# Reading an antibody interface on Cas2

The target, CRISPR-associated endoribonuclease Cas2 from Paenibacillaceae: MPGRRYYLVCYDIMEPRRWRQCYKLLHGYGERIQYSIFKCRLTEKQLAELRWKLVKVLNRDEDRLLITPIHPDDLSRIFLLNMPDITEDSQDSFVLV

The starting antibody Fv, heavy and light variable domains: VH: QVQLQESGPGLVKPSETLSLTCSISGVSNDGPFWSWIRQSPGKGLEWIGYILRNGRANYNPSLKSRLTISVDTSKNQFSLKITSVTAADTAVYYCASELMTGVTELVYWGQGTPVTVSS VL: EIVLTQSPATLSVSPGGRASLSCRASQSVDDDFSWYQQKPGQAPRLVIYGASSRATDISPRFSGSRSGTDFNLTISRMQSGDFAVYFCQQDRSYPFTFGQGTKLEIK

Predicted starting complex, target first:
Amino acid sequence: MPGRRYYLVCYDIMEPRRWRQCYKLLHGYGERIQYSIFKCRLTEKQLAELRWKLVKVLNRDEDRLLITPIHPDDLSRIFLLNMPDITEDSQDSFVLV
Amino acid sequence: QVQLQESGPGLVKPSETLSLTCSISGVSNDGPFWSWIRQSPGKGLEWIGYILRNGRANYNPSLKSRLTISVDTSKNQFSLKITSVTAADTAVYYCASELMTGVTELVYWGQGTPVTVSS
Amino acid sequence: EIVLTQSPATLSVSPGGRASLSCRASQSVDDDFSWYQQKPGQAPRLVIYGASSRATDISPRFSGSRSGTDFNLTISRMQSGDFAVYFCQQDRSYPFTFGQGTKLEIK
């Protein structure tokens, strides 16, 4: 596994156009698991790229962004209720192209 | 499933205040953008404005000086007030909300409530 | 303010036929563009968002497209429930605006 880690990306955006822009951006990097939460599997380079793009879209005075890594050892400790299984990596089946 | 229901007086006298409430059920804790839209024969569909759960609102500039949208998060309700109404404010008023799946287009609409401004 | 001009005002189509509705924006709205269906006595219902994405539970018979500032809604194999008024909407620029509507009626 070439330096990719799981991240949760949580956001709270106060304007519909910025919200759509952020949603489109994140959809290119990961999977939505809840209204304002994406699961992403990223290299350090991809994380830096995503963070830079998000900061350019967001309004620093009113929008909120949280990005946290998930350590691989903690994946089995995640509690899920009516949520997609974030321990399953569907992206691995498509990376070989 | 999200359901929206408008309520308020169907008849308002000119120069008075139009006041409507939208009750929302089936919505999760994080609120979408909650909107008011009206429809009249003269102007068709017209976006009035939206509000977030934290009370932040954005208004159509053509109405902004007469317009207040408010939210009561404890009741899952938001409201519309338009002051100094005229016959031009006669319309069917809709409240609307986005899908909980992250689509920001207006997807869930109330049934609409007709409001007539007449002496 | 961005003006959306729909054409035709009325379109007559036989059941099982194909409808093509147009909406032109007065300036660029990118893909911040939607189509709504409205039946008599009902609120509008979202059909297409993002210019070309179908809303939840919308039949694949509905297709949206964009060429510059020109937007099209195509409905194939028309069914009785598809005869309604259709509105386009942009939410790129404030105020958000709607087209005047196209009435799709049975021929």
């Amino acid at each position: 596994m070439p330096g990719r880690r799981y991240y949760l990306v949580c956001y709270d955006i106060m304007e519909p156009r910025r919200w759509r822009q952020c949603y489109k951006l994140l959809h290119g990097y990961g999977e939505r698991i809840q209204y304002s939460i994406f699961k992403c599997r990223l290299t350090e380079k991809q994380l830096a790229e995503l963070r830079w793009k998000l900061v350019k879209v967001l309004n620093r005075d009113e929008d909120r962004l949280l990005i946290t890594p998930i350590h691989p050892d903690d994946l089995s400790r995640i509690f899920l209720l009516n949520m997609p299984d974030i321990t399953e990596d569907s992206q691995d089946s498509f990376v070989l192209v | 499933q999200v359901q929206l229901q408008e309520s308020g007086p169907g008849l308002v006298k000119p120069s008075e205040t139009l006041s409507l409430t939208c009750s929302i059920s089936g919505v999760s804790n994080d609120g979408p953008f909650w909107s008011w839209i009206r429809q009249s024969p003269g102007k068709g569909l017209e976006w009035i404005g939206y509000i977030l759960r934290n009370g932040r609102a954005n208004y159509n500039p053509s109405l902004k000086s007469r317009l207040t949208i408010s939210v009561d998060t404890s009741k899952n309700q938001f409201s519309l007030k338009i002051t100094s109404v005229t016959a031009a404010d006669t319309a069917v008023y809709y409240c609307a909300s986005e899908l909980m799946t992250g689509v920001t287009e207006l997807v869930y609409w109330g049934q609409g409530t007709p409001v007539t401004v007449s002496s | 303010e961005i003006v959306l001009t729909q054409s035709p005002a009325t379109l007559s189509v036989s059941p099982g036929g194909r409808a093509s509705l147009s909406c032109r924006a007065s300036q660029s709205v990118d893909d911040d563009f939607s189509w709504y269906q409205q039946k008599p006595g009902q609120a509008p219902r979202l059909v297409i968002y993002g210019a070309s994405s179908r809303a939840t539970d919308i039949s694949p018979r509905f297709s949206g497209s964009r060429s510059g500032t020109d937007f099209n809604l195509t409905i194939s194999r028309m069914q009785s429930g598809d005869f309604a008024v259709y509105f386009c909407q942009q939410d790129r620029s404030y105020p958000f605006t709607f087209g005047q509507g196209t009435k799709l009626e049975i021929k």

The site centers on a target loop carrying Met14 and Glu15 and the adjoining helix with Pro16, Arg17, Trp19 and Arg20. Heavy-chain Phe33 lies across both, while salt bridges join heavy-chain Arg56 to target Glu62 and light-chain Asp91 to target Arg20. Numbering is sequential along each chain, not by an antibody scheme.

All structures and binding changes here are computed, and none is confirmed by measurement. Each mutant is built on, and compared with, the best design so far, called the baseline.

## The central patch and the CDR3 loops

With heavy-chain Phe33 to Arg, Thr101 to Ala and Gly102 to Tyr, predicted binding weakens. Phe33 covers target Met14, Glu15, Pro16 and Trp19, whereas the other two residues only graze the target. The mutant cannot be placed reliably. A charge on this largely nonpolar patch is a plausible cause, though the substitutions are not separated.

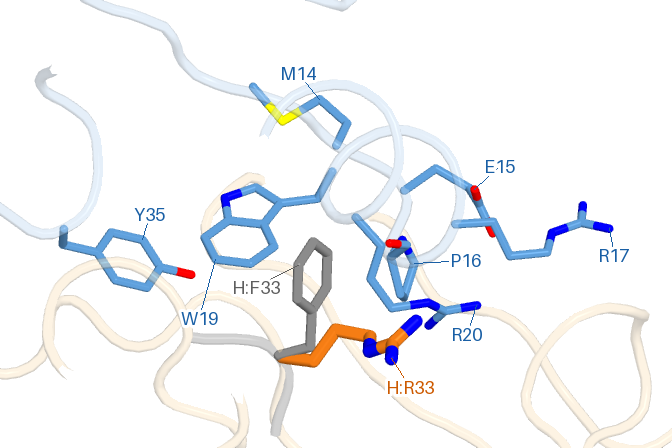
Heavy-chain Phe33 to Arg, overlaid on the earlier pose near target Met14, Pro16 and Trp19, with the old side chain gray, the new one orange and target residues blue. Dashes in these pictures mark polar contacts in a single prediction; the text counts only contacts that most of the models share.

Predicted affinity for the mutant combining heavy-chain Thr101 to Asn and light-chain Tyr94 to Thr goes up. Tyr94's hydrogen bond and packing with target Glu15 disappear, and neither new residue makes a lasting contact. Instead the pose shifts: heavy-chain Asn54 hydrogen-bonds to target Asp12, and heavy-chain Met100 and Val103 reach target Lys24. The benefit seems indirect, and both substitutions enter the baseline.

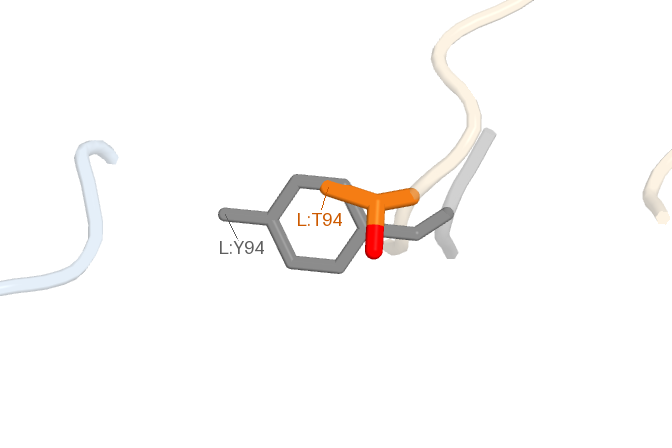
Light-chain Tyr94 to Thr, with the old binder overlaid on the new pose and no target residue near enough to draw.

## CDR-H2 and its neighbors

The mutant with heavy-chain Leu52 to Ala, heavy-chain Asn54 to Phe and light-chain Asp32 to Tyr has lower computed affinity. In the baseline these positions meet target Met14, Asp12 and Arg17, respectively. The mutant's pose is uncertain, but Ala offers less surface for packing, Phe cannot donate Asn's hydrogen bond, and Tyr removes a negative charge beside an arginine. Any of these could matter.

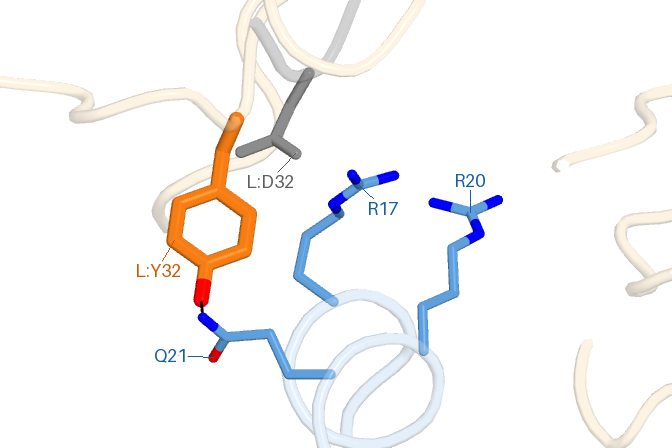
Light-chain Asp32 to Tyr near target Arg17, Arg20 and Gln21.

With heavy-chain Pro32 to His alone, modelled binding weakens. Pro32 rests against target Trp19 and Tyr35, and no dependable pose emerges with His. Proline's compact, rigid ring may suit these aromatic neighbors or help shape CDR-H1.

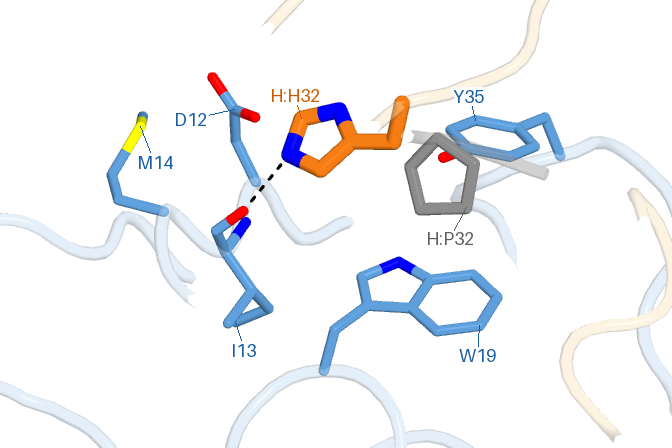
Heavy-chain Pro32 to His near target Trp19 and Tyr35.

Predicted affinity falls sharply with heavy-chain Tyr50 to Phe, heavy-chain Arg56 to Val and light-chain Asp91 to Ser. The pose is unresolved, and each substitution removes a polar partner: Tyr50's hydroxyl bonds to the backbone of target Met14, Arg56 pairs with target Glu62, and Asp91 with target Arg20. Their individual costs are unknown.

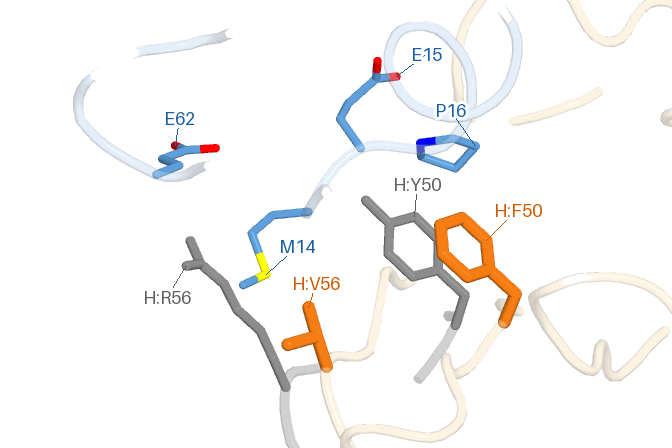
Heavy-chain Tyr50 to Phe and Arg56 to Val near target Met14, Pro16 and Glu62.

The heavy-chain mutant with Pro32 to Asp, Arg53 to Lys and Arg56 to Leu has much lower expected affinity. Pro32 and Arg53 both lean on target Tyr35, while Arg56 touches target Met14 and Glu62. The new arrangement is unclear, though charged Asp seems a poor substitute for proline against aromatic rings.

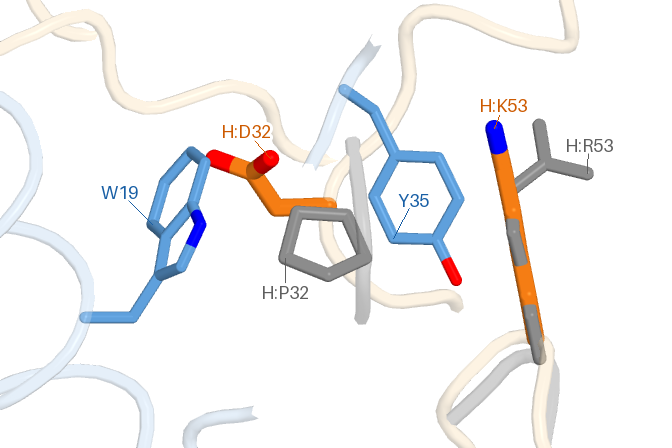
Heavy-chain Pro32 to Asp and Arg53 to Lys, overlaid on the earlier pose beside target Trp19 and Tyr35.

With heavy-chain Arg56 to Phe, predicted binding improves. The salt bridge to target Glu62 goes, but the ring packs against both Glu62 and Met14. Heavy-chain Asn54 also gains contact with Met14, while heavy-chain Val103 leaves target Lys24. The salt bridge is thus dispensable here, and a broad aromatic face may fit better than the branched Val or Leu tried in combinations. Phe56 joins the baseline.

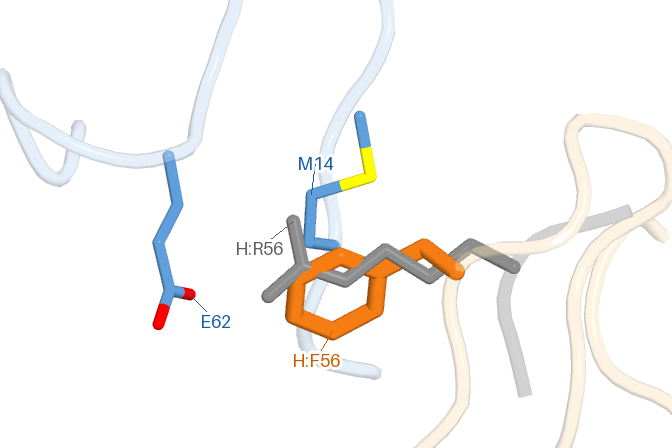
Heavy-chain Arg56 to Phe beside target Met14 and Glu62.

Predicted affinity for the heavy-chain Asn54 to Phe and Glu105 to Asp mutant drops steeply. Its placement is unreliable. Phe again forfeits Asn54's hydrogen bond to target Asp12. Asp keeps Glu105's charge but is shorter, so it may struggle to preserve the salt bridges to target Arg20 and Lys24.

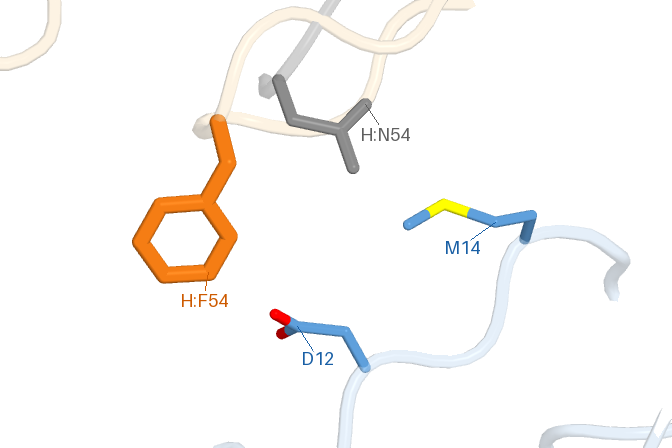
Heavy-chain Asn54 to Phe beside target Asp12 and Met14.

## Around Met14 and Pro16

The heavy-chain Phe33 to Ser mutant's computed affinity decreases. Ser retains only target Pro16 from the patch that Phe covers. Heavy-chain Asp30 gains a salt bridge to target Arg32, and heavy-chain Pro32 makes new contacts, but heavy-chain Asn54, light-chain Asp32 and light-chain Phe96 each lose one. The gains apparently cannot replace the ring's broad packing.

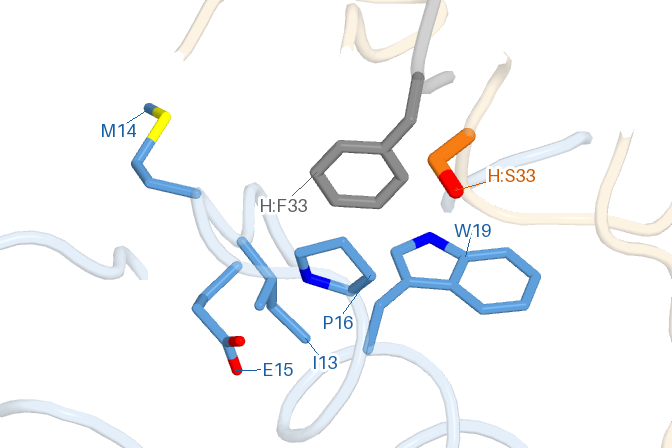
Heavy-chain Phe33 to Ser near target Met14, Glu15, Pro16 and Trp19.

With heavy-chain Asn29 to Met and Phe33 to Met, modelled binding weakens greatly. Asn29 only brushes target Arg32 and Tyr35, making the central Phe33 the likelier source, although no trustworthy pose is available. Taken with Arg and Ser, this suggests that the position needs a flat ring as well as hydrophobicity.

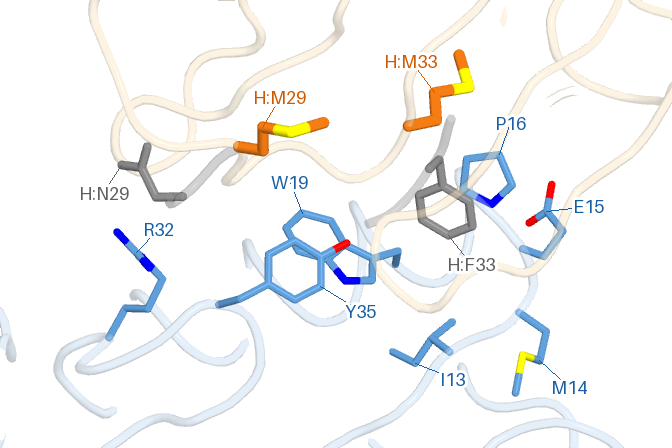
Heavy-chain Phe33 to Met and Asn29 to Met near target Met14, Pro16, Trp19 and Tyr35.

Predicted affinity goes down with heavy-chain Ser28 to Pro, heavy-chain Gly31 to Arg and light-chain Phe96 to Tyr. Position 28 stays clear of the target, and Arg31 only skims target Asp12. Tyr96 trades packing on target Pro16 for a hydrogen bond to Glu15. Heavy-chain Asp30 gains target Tyr35, while heavy-chain Pro32 loses target Trp19. The lost nonpolar contacts may outweigh the additions.

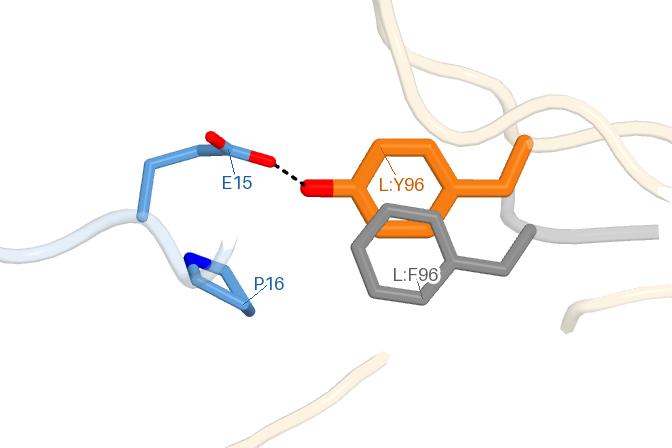
Light-chain Phe96 to Tyr beside target Glu15 and Pro16.

The heavy-chain mutant with Leu52 to Gly and Phe56 to Leu has far lower expected affinity. Both original side chains cover target Met14. The model cannot settle on a pose, but shrinking them together probably leaves that methionine poorly enclosed.

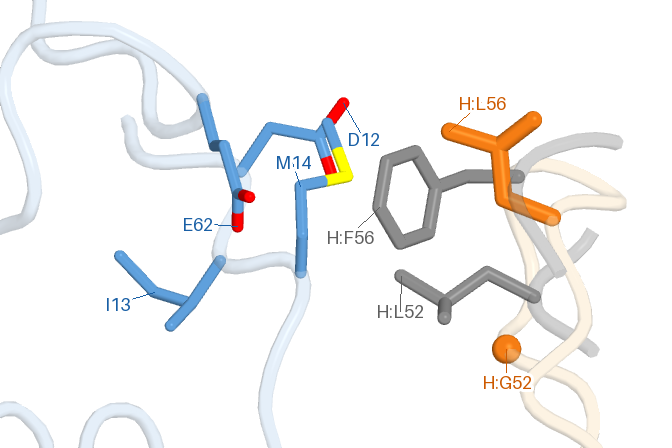
Heavy-chain Phe56 to Leu and Leu52 to Gly near target Met14 and Glu62.

## The helix face and its edges

With heavy-chain Gly31 to Lys, Glu98 to Leu and Met100 to Leu, predicted binding improves. Where Gly made no stable contact, Lys31 forms a salt bridge with target Asp12, hydrogen-bonds to the Ile13 backbone and lies along Trp19 and Tyr35. Arg managed much less here in its own combination, so charge alone seems insufficient.

Leu98 packs against target Pro16, which Glu only grazed. Leu100 covers target Pro16 and Trp19, giving up Met's contacts with Arg20, Tyr23 and Lys24. Heavy-chain Pro32 and Phe33 no longer pack against target Trp19. All three substitutions enter the baseline and share the credit.

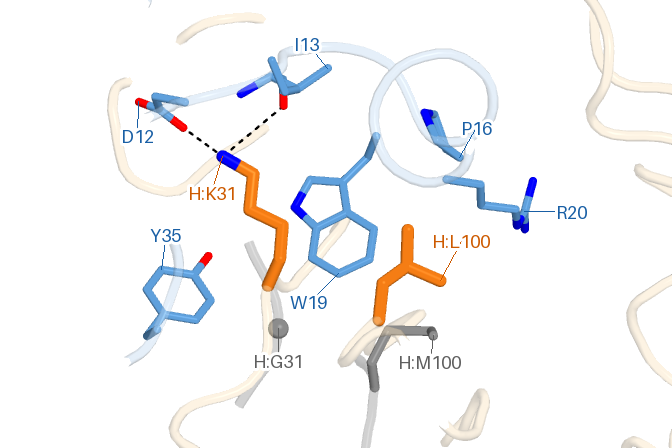
Heavy-chain Met100 to Leu and Gly31 to Lys near target Asp12, Pro16 and Trp19, with the old binder overlaid on the new pose.

Predicted affinity for the heavy-chain Tyr50 to Phe and light-chain Arg92 to Phe mutant goes down markedly. Arg92 packs and makes a backbone hydrogen bond with target Arg17, despite their like charges. The mutant has no clear pose. Both mutants lacking the Tyr50 hydroxyl fare very poorly, which suggests that its bond to the target Met14 backbone matters, though neither isolates it.

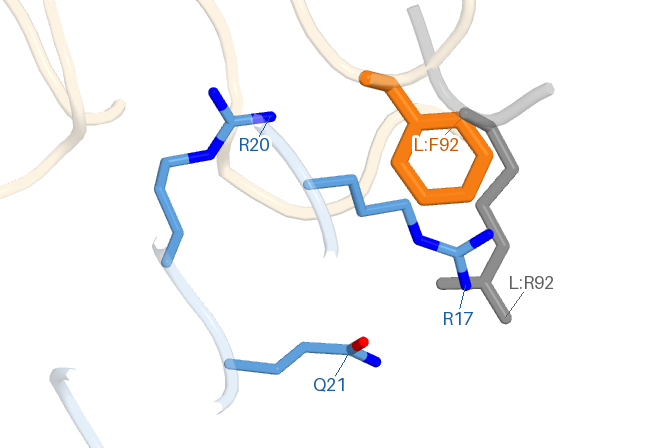
Light-chain Arg92 to Phe near target Arg17, Arg20 and Gln21.

The mutant with heavy-chain Asn29 to Gly, heavy-chain Asp30 to Gly and light-chain Arg92 to Tyr gains computed affinity. Both glycines, like their predecessors, merely skirt target Tyr35. Tyr92 preserves the packing and backbone hydrogen bond with target Arg17 without the like charge, and heavy-chain Leu100 gains contact with target Arg20. Relieved repulsion is plausible but unproven, since Phe also removes that charge and does poorly alongside the Tyr50 substitution. All three changes are kept.

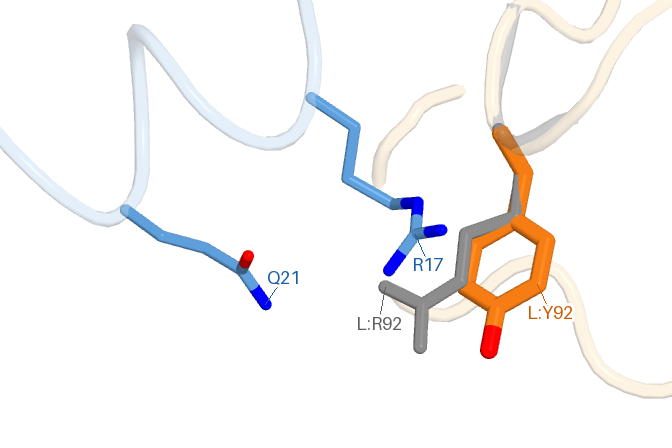
Light-chain Arg92 to Tyr beside target Arg17 and Gln21.

## The assembled interface

This baseline is the best design overall, with a confidently modelled interface and far better predicted binding than the start.

Its sequence: VH: QVQLQESGPGLVKPSETLSLTCSISGVSGGKPFWSWIRQSPGKGLEWIGYILRNGFANYNPSLKSRLTISVDTSKNQFSLKITSVTAADTAVYYCASLLLNGVTELVYWGQGTPVTVSS VL: EIVLTQSPATLSVSPGGRASLSCRASQSVDDDFSWYQQKPGQAPRLVIYGASSRATDISPRFSGSRSGTDFNLTISRMQSGDFAVYFCQQDYSTPFTFGQGTKLEIK

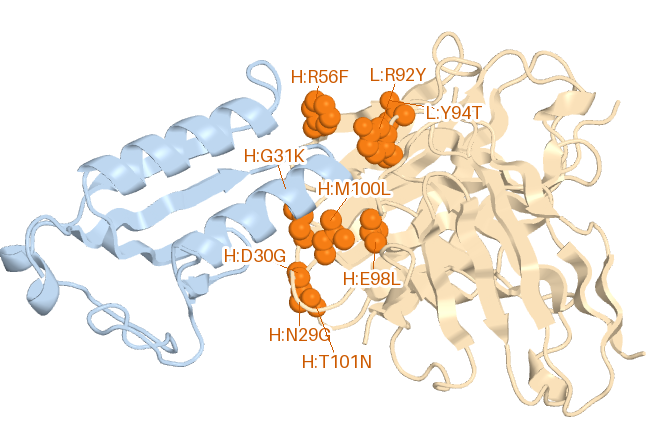
The final complex, with the target pale blue, the binder pale orange and side chains that differ from the start as orange spheres.

The predictions favor close nonpolar cover of target Met14, Pro16 and Trp19. Aromatic rings at heavy-chain 33 and 56 have the most direct support, assisted by leucines at heavy-chain 52, 98 and 100 and by light-chain Phe96.

Around that core, they favor precisely placed polar groups: heavy-chain Lys31 and Asn54 toward target Asp12, and the heavy-chain Tyr50 hydroxyl toward the target Met14 backbone. Target Arg20 takes acidic partners, namely heavy-chain Glu105 and light-chain Asp32 and Asp91, while target Arg17 accepts neutral light-chain Tyr92. Much of this evidence comes from combined substitutions.

The models argue against replacing heavy-chain Phe33 or Pro32, shrinking the side chains around target Met14, or removing the polar groups at heavy-chain 50 and 54.